# Side-chain replacements in a minibinder against a putative cache sensor protein

The target is a putative cache sensor protein from Rhodospirillales.

Target sequence: MKYLKLITIAFSLFSFISTGWAEDRGTREEAKQLALEAASFLSKMGEEKAFSEFQNPEGIFRKKDLYVFVQDFKCNFFAHGLNPKLVGKNIWNLKNPNGRFACQDIVHATQKDGQAWTDYIFQDPHTGKLAEKTTFSIEVGHYIVMVGVYK

Starting binder sequence: SKKEEFEEAMFEIFLLFMNPKSTEEQMKAAVKKAKKLAKKAGVSKKEIKKYAFSVLKMFPDAKDMFKELLK

Here is the predicted structure of the unmutated complex.
């Protein structure tokens, strides 16, 4: 008789896991490293080239669910890796449900030491729901370069 | 509190406008939730207009959301 083909049923484990979704998240360490790389790129390449590259959906600053965004110290957007339509908009007065102003907190924390981690509530783009986010910020001239990660 | 739930629902709408991957279905659901919570909290149309105006200043294409929220 011919072979009994061994059906290696990876199907049930593979189909059930949905691992691609769960494994798309950047880590805190990856977010900080990406922000430092973005800050160096902005310093070396200048605003036009850097902001264009940060907003490139196929660019080198898009890793997992991480993206770079850039504001000034008045919370005006200059680049946003997920939504470039935010450029020119101001979120100084955007109030979280806990009563805090996340962008003001980022500005104040960054002014203290030139870099900071800031925790706030934001929408997780994977779930569409509010989640705790932490964002690494670093000052580059008149700009704040940022990468966030969801907890 | 019922008012805090409404405020959270309005914040969610704001963030959906900031997210380019937001769908019309997500937006419709969020508006429906905010309308329900506004009624439960007794939130006046005047106060709803304040939140709507803050969204419209940043996102002018939110005009249909204003109309829906105020019905």
């Amino acid at each position: 008789m011919k072979y009994l083909k061994l059906i290696t049923i990876a199907f049930s484990l593979f189909s059930f896991i949905s691992t691609g979704w769960a494994e798309d998240r950047g880590t805190r360490e990856e977010a900080k490293q990406l922000a430092l790389e973005a800050a160096s790129f902005l310093s070396k390449m200048g605003e036009e080239k850097a902001f264009s590259e940060f907003q490139n959906p196929e660019g080198i600053f898009r890793k997992k669910d991480l993206y770079v965004f850039v504001q000034d110290f008045k919370c005006n957007f200059f680049a946003h890796g997920l939504n470039p339509k935010l450029v020119g908009k101001n979120i100084w007065n955007l109030k979280n449900p806990n009563g805090r102003f996340a962008c003001q907190d980022i500005v104040h924390a960054t002014q203290k030491d030139g870099q900071a981690w800031t925790d706030y509530i934001f929408q997780d783009p994977h779930t569409g729901k509010l989640a705790e986010k932490t964002t690494f910020s670093i000052e580059v001239g008149h700009y704040i370069v940022m990468v966030g990660v969801y907890k | 509190s019922k008012k805090e739930e409404f405020e959270e629902a309005m914040f969610e709408i704001f963030l959906l406008f900031m997210n380019p991957k937001s769908t019309e279905e997500q937006m419709k659901a969020a508006v429906k939730k905010a309308k329900k919570l506004a009624k439960k909290a007794g939130v006046s149309k005047k106060e709803i207009k304040k939140y709507a105006f803050s969204v419209l200043k940043m996102f002018p294409d939110a005009k249909d959301m204003f109309k829906e929220l105020l019905k």

All structures and binding effects described here are computed, and none has been measured.

## Trial 1: E7Y

The starting design is the first template, the best design so far. Its E7, in helix 1, becomes tyrosine. The glutamate's contacts are unknown because this design cannot be placed reliably on the target.

Predicted binding is greatly improved, and the variant becomes the template. Y7 rests against target K95, P97 and G99. An aromatic ring probably covers this proline-containing loop better than a charged glutamate can.

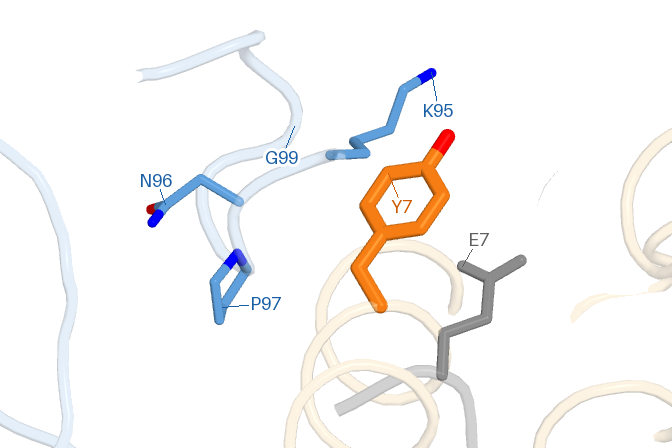
E7Y beside target K95, N96, P97 and G99, with the old side chain gray, the new one orange and target residues blue. Dashes in these pictures mark polar contacts in a single prediction; a bond that most other predictions lack is treated as absent in the text.

## Trial 2: E12G

Glycine replaces binder E12, a helix 1 residue that only grazes target L130.

Predicted affinity falls, so the template keeps E12. G12 makes no lasting contact with the target. So marginal a lost contact explains little, and the cost may instead come from glycine's tendency to destabilize helices.

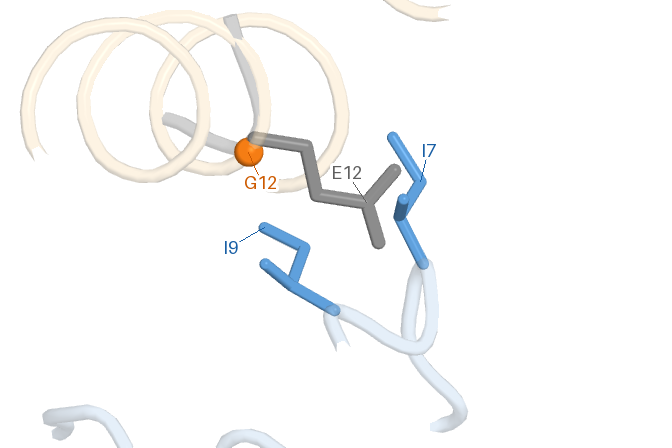
E12G, with the old binder superimposed on the new pose and target I7 and I9 drawn.

## Trial 3: M18I

Binder M18, in helix 1, lies against target N83, L86 and F122. It is changed to isoleucine.

The modelled interface improves, and I18 is carried forward. It still touches N83 and L86 but not F122, which binder L15 now contacts. The shorter, branched side chain may let the helix settle more snugly on this hydrophobic surface.

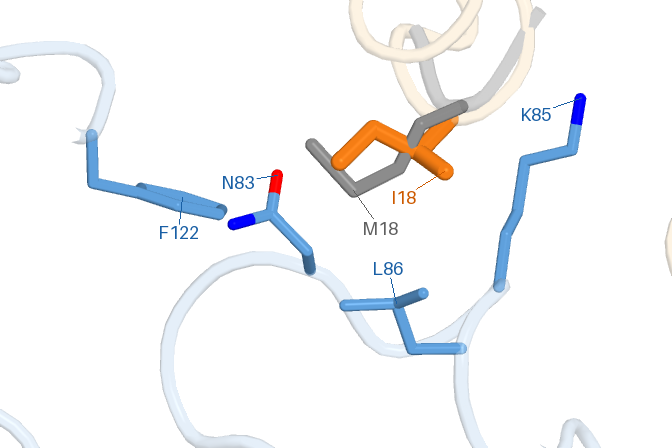
M18I with target N83, K85, L86 and F122.

## Trial 4: E12K, Y51R and V55I

Three binder residues change together. E12 touches target L130. In helix 3, Y51 contacts target L94 and K95 and hydrogen-bonds to the K95 backbone, while V55 just brushes L94.

The result is a predicted gain, and all three replacements enter the template. K12 and I55 have the same contacts as their predecessors. R51 hydrogen-bonds to the backbone of target N93 and lies against F101 and K95, despite sharing the lysine's positive charge.

Elsewhere, binder E47 gains a salt bridge to target K95, and binder F14 reaches target I91. Binder I18 trades its packing on target N83 for a backbone hydrogen bond, and binder M58 leaves target L94. R51 shows the clearest local change, but no single replacement can be credited.

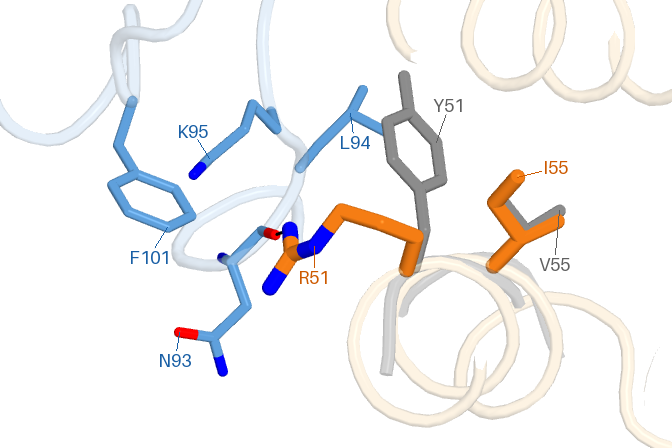
Y51R and V55I with target N93, L94, K95 and F101.

## Trial 5: F59L

Leucine takes the place of F59, a binder loop residue that leans on target K89.

Predicted affinity falls sharply, and F59 stays. L59 still touches K89, but the salt bridge from binder E47 is lost, as is the contact of binder R51 with target F101. The local contact does not explain the loss, though the ring may help position the adjoining helix 3.

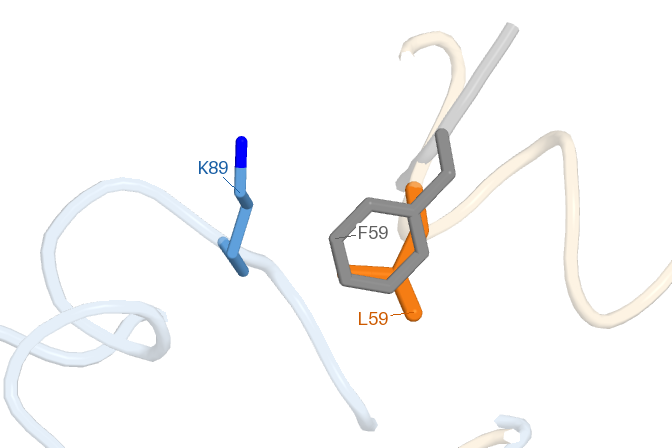
F59L beside target K89.

## Trial 6: M58L

Binder M58, in helix 3, lies along target K89, N90 and I91 and makes a backbone hydrogen bond to K89. It becomes leucine.

The modelled interface deteriorates markedly, leaving the template as it is. L58 retains the hydrogen bond but packs only against I91, and binder Y7 loses target K95 and G99. Methionine's long, unbranched chain probably follows this target strand better.

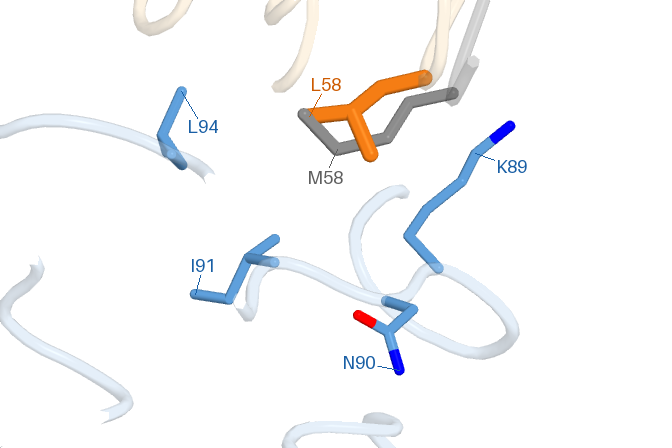
M58L with target K89, N90, I91 and L94.

## Trial 7: F11G

Glycine replaces binder F11, whose ring extends from helix 1 to target L94, P97, F122 and L130.

A large predicted loss follows, and F11 is retained. The variant has no dependable position on the target. Removing the ring likely empties a central hydrophobic contact, and glycine may also loosen the helix.

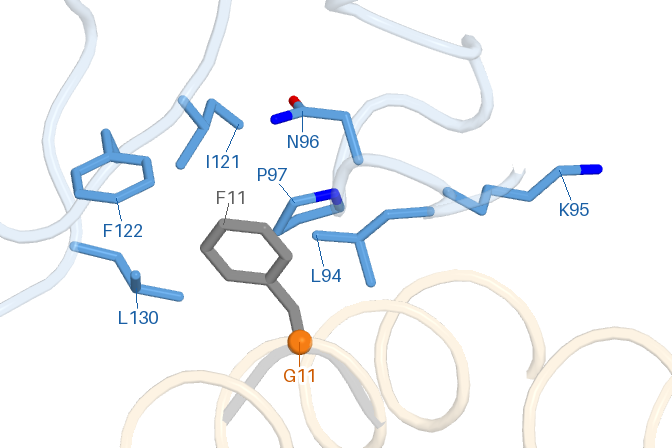
F11G superimposed on the earlier design's pose, with target residues including L94, P97, F122 and L130.

## Trial 8: Y7E, F11Q and I18L

All three replacements lie in helix 1. Binder Y7 covers target K95, P97 and G99, and binder F11 occupies the hydrophobic patch around target F122. Binder I18 touches target L86 and makes a backbone hydrogen bond to N83.

Predicted binding is greatly reduced, and none of the changes is kept. No reliable complex emerges. Putting polar side chains in place of two aromatic rings is a plausible cause, although their effects cannot be separated from that of I18L.

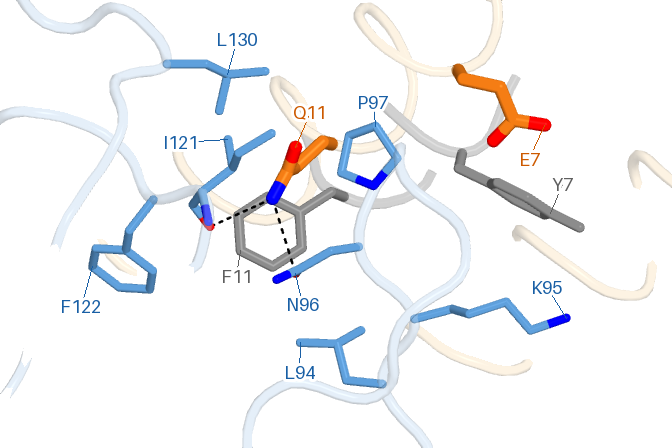
F11Q and Y7E with target residues including L94, K95, P97 and F122.

## Trial 9: E47I

Binder E47, in helix 3, forms a salt bridge with target K95. It is replaced by isoleucine.

Predicted binding is essentially unchanged, and the template keeps E47. I47 has no persistent target contact, and the charge of binder R51 is no longer close to K95. The salt bridge may contribute little, or reduced repulsion may offset its loss.

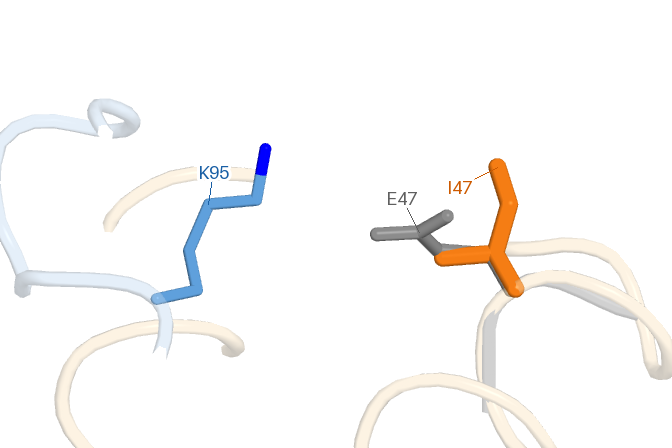
E47I beside target K95.

## Trial 10: R51K

Lysine replaces binder R51, which hydrogen-bonds to the backbone of target N93 and contacts K95 and F101.

Predicted affinity falls steeply, so R51 remains. K51 loses these interactions while staying near the like charge of K95, and binder Y7 comes away from its target loop. Positive charge alone seems insufficient. Both arginine and the earlier tyrosine offer a flat group that can pack and donate a hydrogen bond, which may be what this site favors.

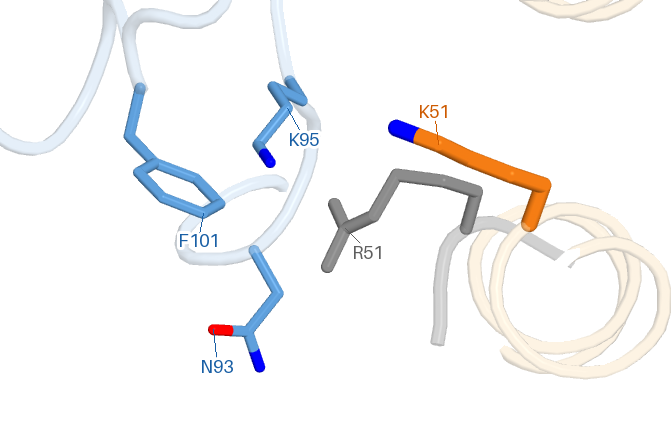
R51K with target N93, K95 and F101.

## Trial 11: Y7E, F11M and I18M

This trial changes binder Y7 on the target loop around P97, binder F11 on the neighboring hydrophobic patch, and binder I18 beside target N83 and L86.

The modelled interface deteriorates severely, and the template stands. E7 forms a salt bridge with target K95 and touches P97. M11 reaches target P97, F122 and L130 but not L94, and M18 keeps only L86. Binder E47 loses its salt bridge and R51 its hydrogen bond. The new charge pair apparently cannot make up for these combined losses, though the share of each replacement is unknown.

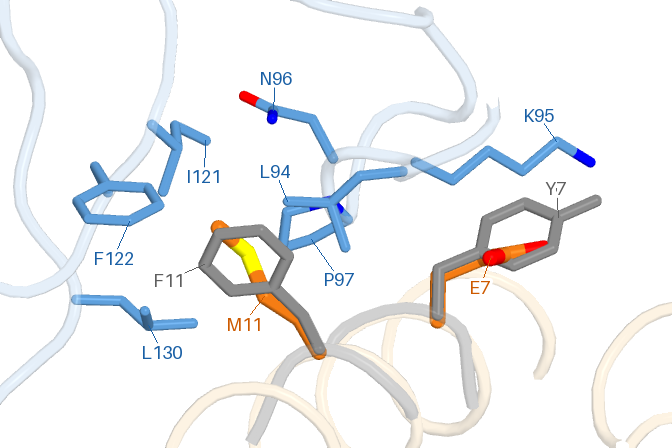
F11M and Y7E with target residues including K95, P97, F122 and L130.

## Trial 12: F11A, K12Y and L15V

In helix 1, binder F11 spans target L94, P97, F122 and L130, binder K12 touches L130, and binder L15 meets target F122 and Q123. They become alanine, tyrosine and valine, respectively.

The predicted loss is large, and the set is discarded. The binder can no longer be placed with confidence. Shrinking F11 and L15 probably strips away hydrophobic contact, consistent with F11G, but this trial isolates none of the three changes.

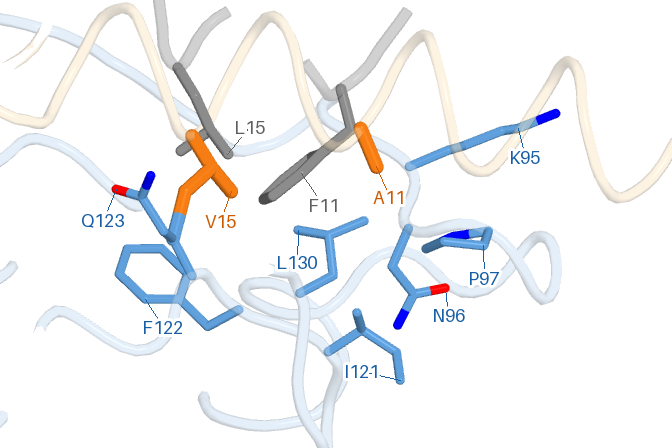
F11A and L15V with target residues including P97, F122, Q123 and L130.

## Trial 13: Y7E, F14G and I55F

Binder Y7, on the target loop around P97, becomes glutamate. Binder F14, which projects from helix 1 onto target L86, I91, L94 and F122, becomes glycine. Binder I55, which scarcely reaches L94, becomes phenylalanine.

Predicted binding is strongly reduced, so the template is unaltered. There is no trustworthy pose to inspect. The removal of two interface rings is a likely cause, while the effect of I55F remains unresolved.

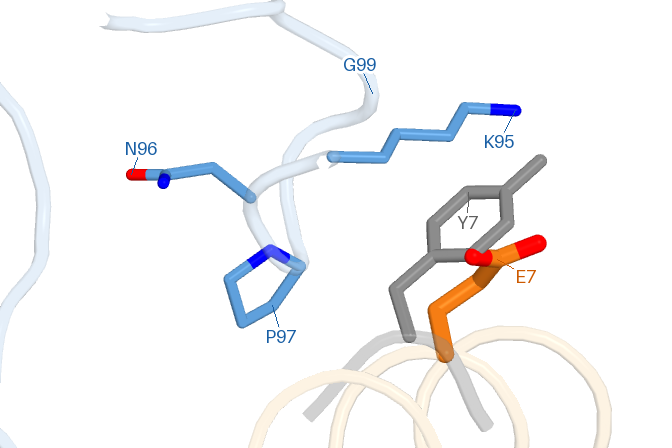
Y7E with target K95, N96, P97 and G99.

## Trial 14: F53W

Tryptophan replaces binder F53, a helix 3 residue with no consistent target contact.

Predicted affinity stays about level, and F53 is kept. W53 does not engage the target either, which probably explains why the larger ring matters so little.

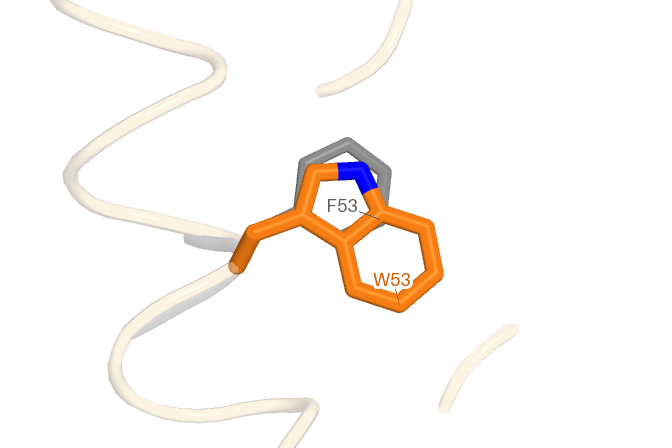
F53W, with no target residue near enough to draw.

## Trial 15: M58F

Binder M58, which runs along target K89, N90 and I91, becomes phenylalanine.

This brings a large predicted loss, and the template retains methionine. F58 preserves those contacts and the backbone hydrogen bond to K89. However, binder Y7 loses target K95, P97 and G99, while binder P20 meets target P84. The rigid ring may tilt the binder. Since leucine here also disturbs Y7, methionine's flexibility may allow both regions to fit at once.

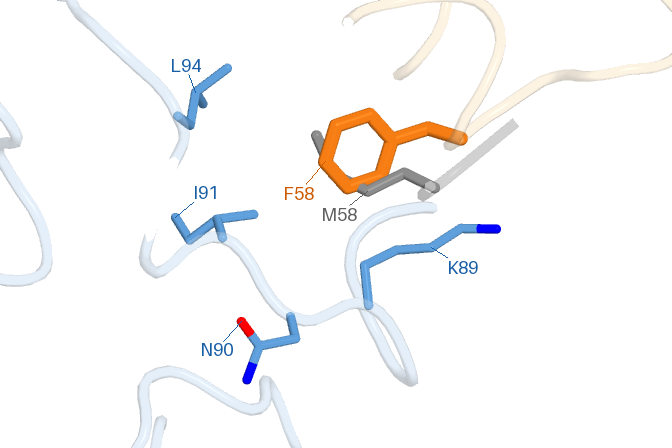
M58F with target K89, N90, I91 and L94.

## Trial 16: N19L

Binder N19 sits in a loop, in faint contact with target N83 and K85. It is changed to leucine.

The modelled interface is neither clearly better nor worse, so N19 stays. L19 makes a backbone hydrogen bond to K85, while binder I18 loses its own to N83 and binder F14 leaves target I91. These changes may roughly cancel.

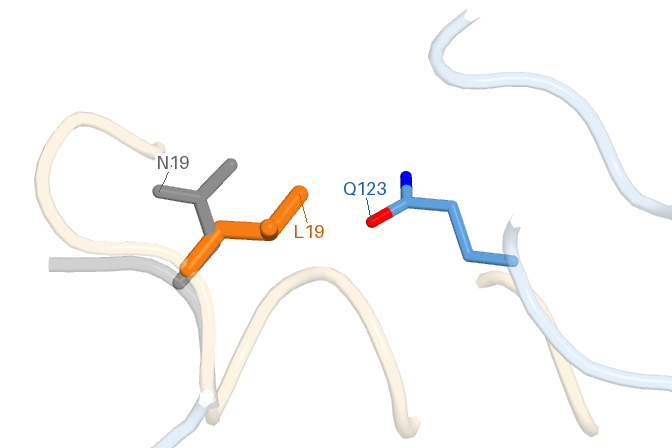
N19L with target Q123.

## Trial 17: F14L

Leucine replaces binder F14, whose ring contacts target L86, I91, L94 and F122.

Predicted affinity falls substantially, and F14 is retained. L14 reaches only L94. The binder shifts, bringing its F17 against target K85 and drawing its Y7 away from target K95 and G99. Leucine is hydrophobic but seems too small to span this patch.

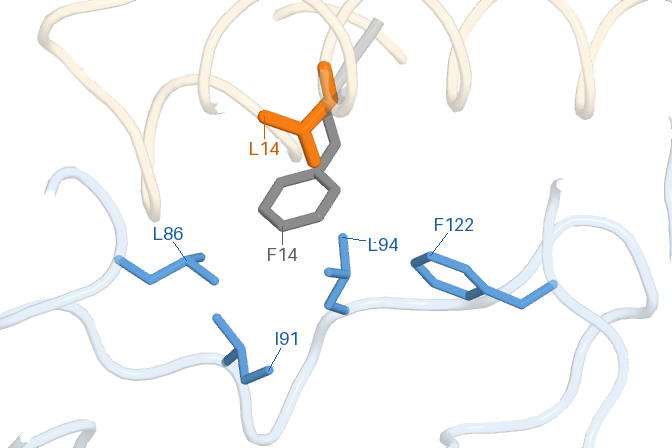
F14L with target L86, I91, L94 and F122.

## Trial 18: L15F

Binder L15, which rests on target F122 and Q123, becomes phenylalanine.

Predicted binding is much reduced, and the template keeps L15. F15 holds both contacts and adds target L130. Binder F11 gains target I121, while binder M58 loses target I91. These contacts do not readily explain the loss, though the extra bulk may strain the fit.

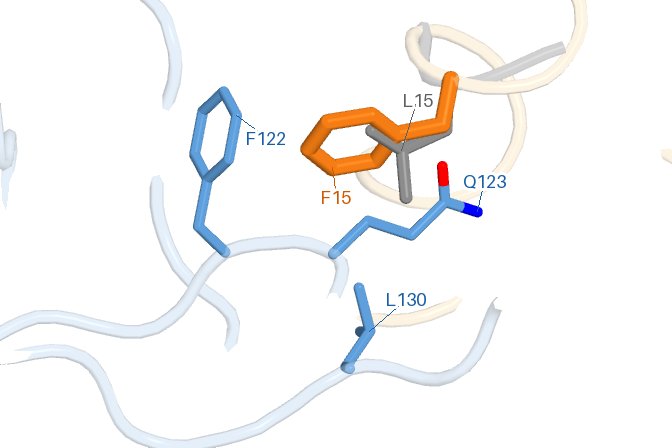
L15F with target F122, Q123 and L130.

## The resulting design and what the target favors

The best design overall carries E7Y, E12K, M18I, Y51R and V55I. Its predicted binding is greatly improved over the start, and its interface is modelled with confidence.

Final binder sequence: SKKEEFYEAMFKIFLLFINPKSTEEQMKAAVKKAKKLAKKAGVSKKEIKKRAFSILKMFPDAKDMFKELLK

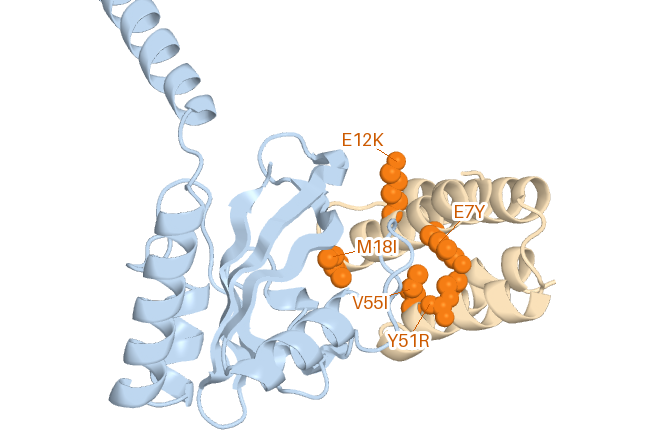
The whole final complex, with the target pale blue, the binder pale orange and side chains that differ from the start as orange spheres.

The predictions favor an aromatic face on binder helix 1. Y7 covers the target loop at K95, P97 and G99, while F11 and F14 share the hydrophobic surface formed by target L86, I91, L94, P97, F122 and L130. Beside these rings, compact aliphatic side chains are preferred: leucine over phenylalanine at binder position 15, and isoleucine over methionine at 18.

On helix 3 and the following loop, the models favor arginine over lysine at binder position 51, where it reaches the backbone of target N93 and contacts F101. They also prefer a flexible methionine at 58, along target K89 to I91, and phenylalanine at 59, against K89. Binder positions 19, 47 and 53 each tolerate the replacement tried, without a predicted gain.

The predictions argue against glycine in helix 1, smaller or polar substitutes for its interface rings, and extra bulk at 15 or 58. Even a conservative replacement that preserves its local contacts can bring a predicted loss, so each change is best judged across the whole modelled interface.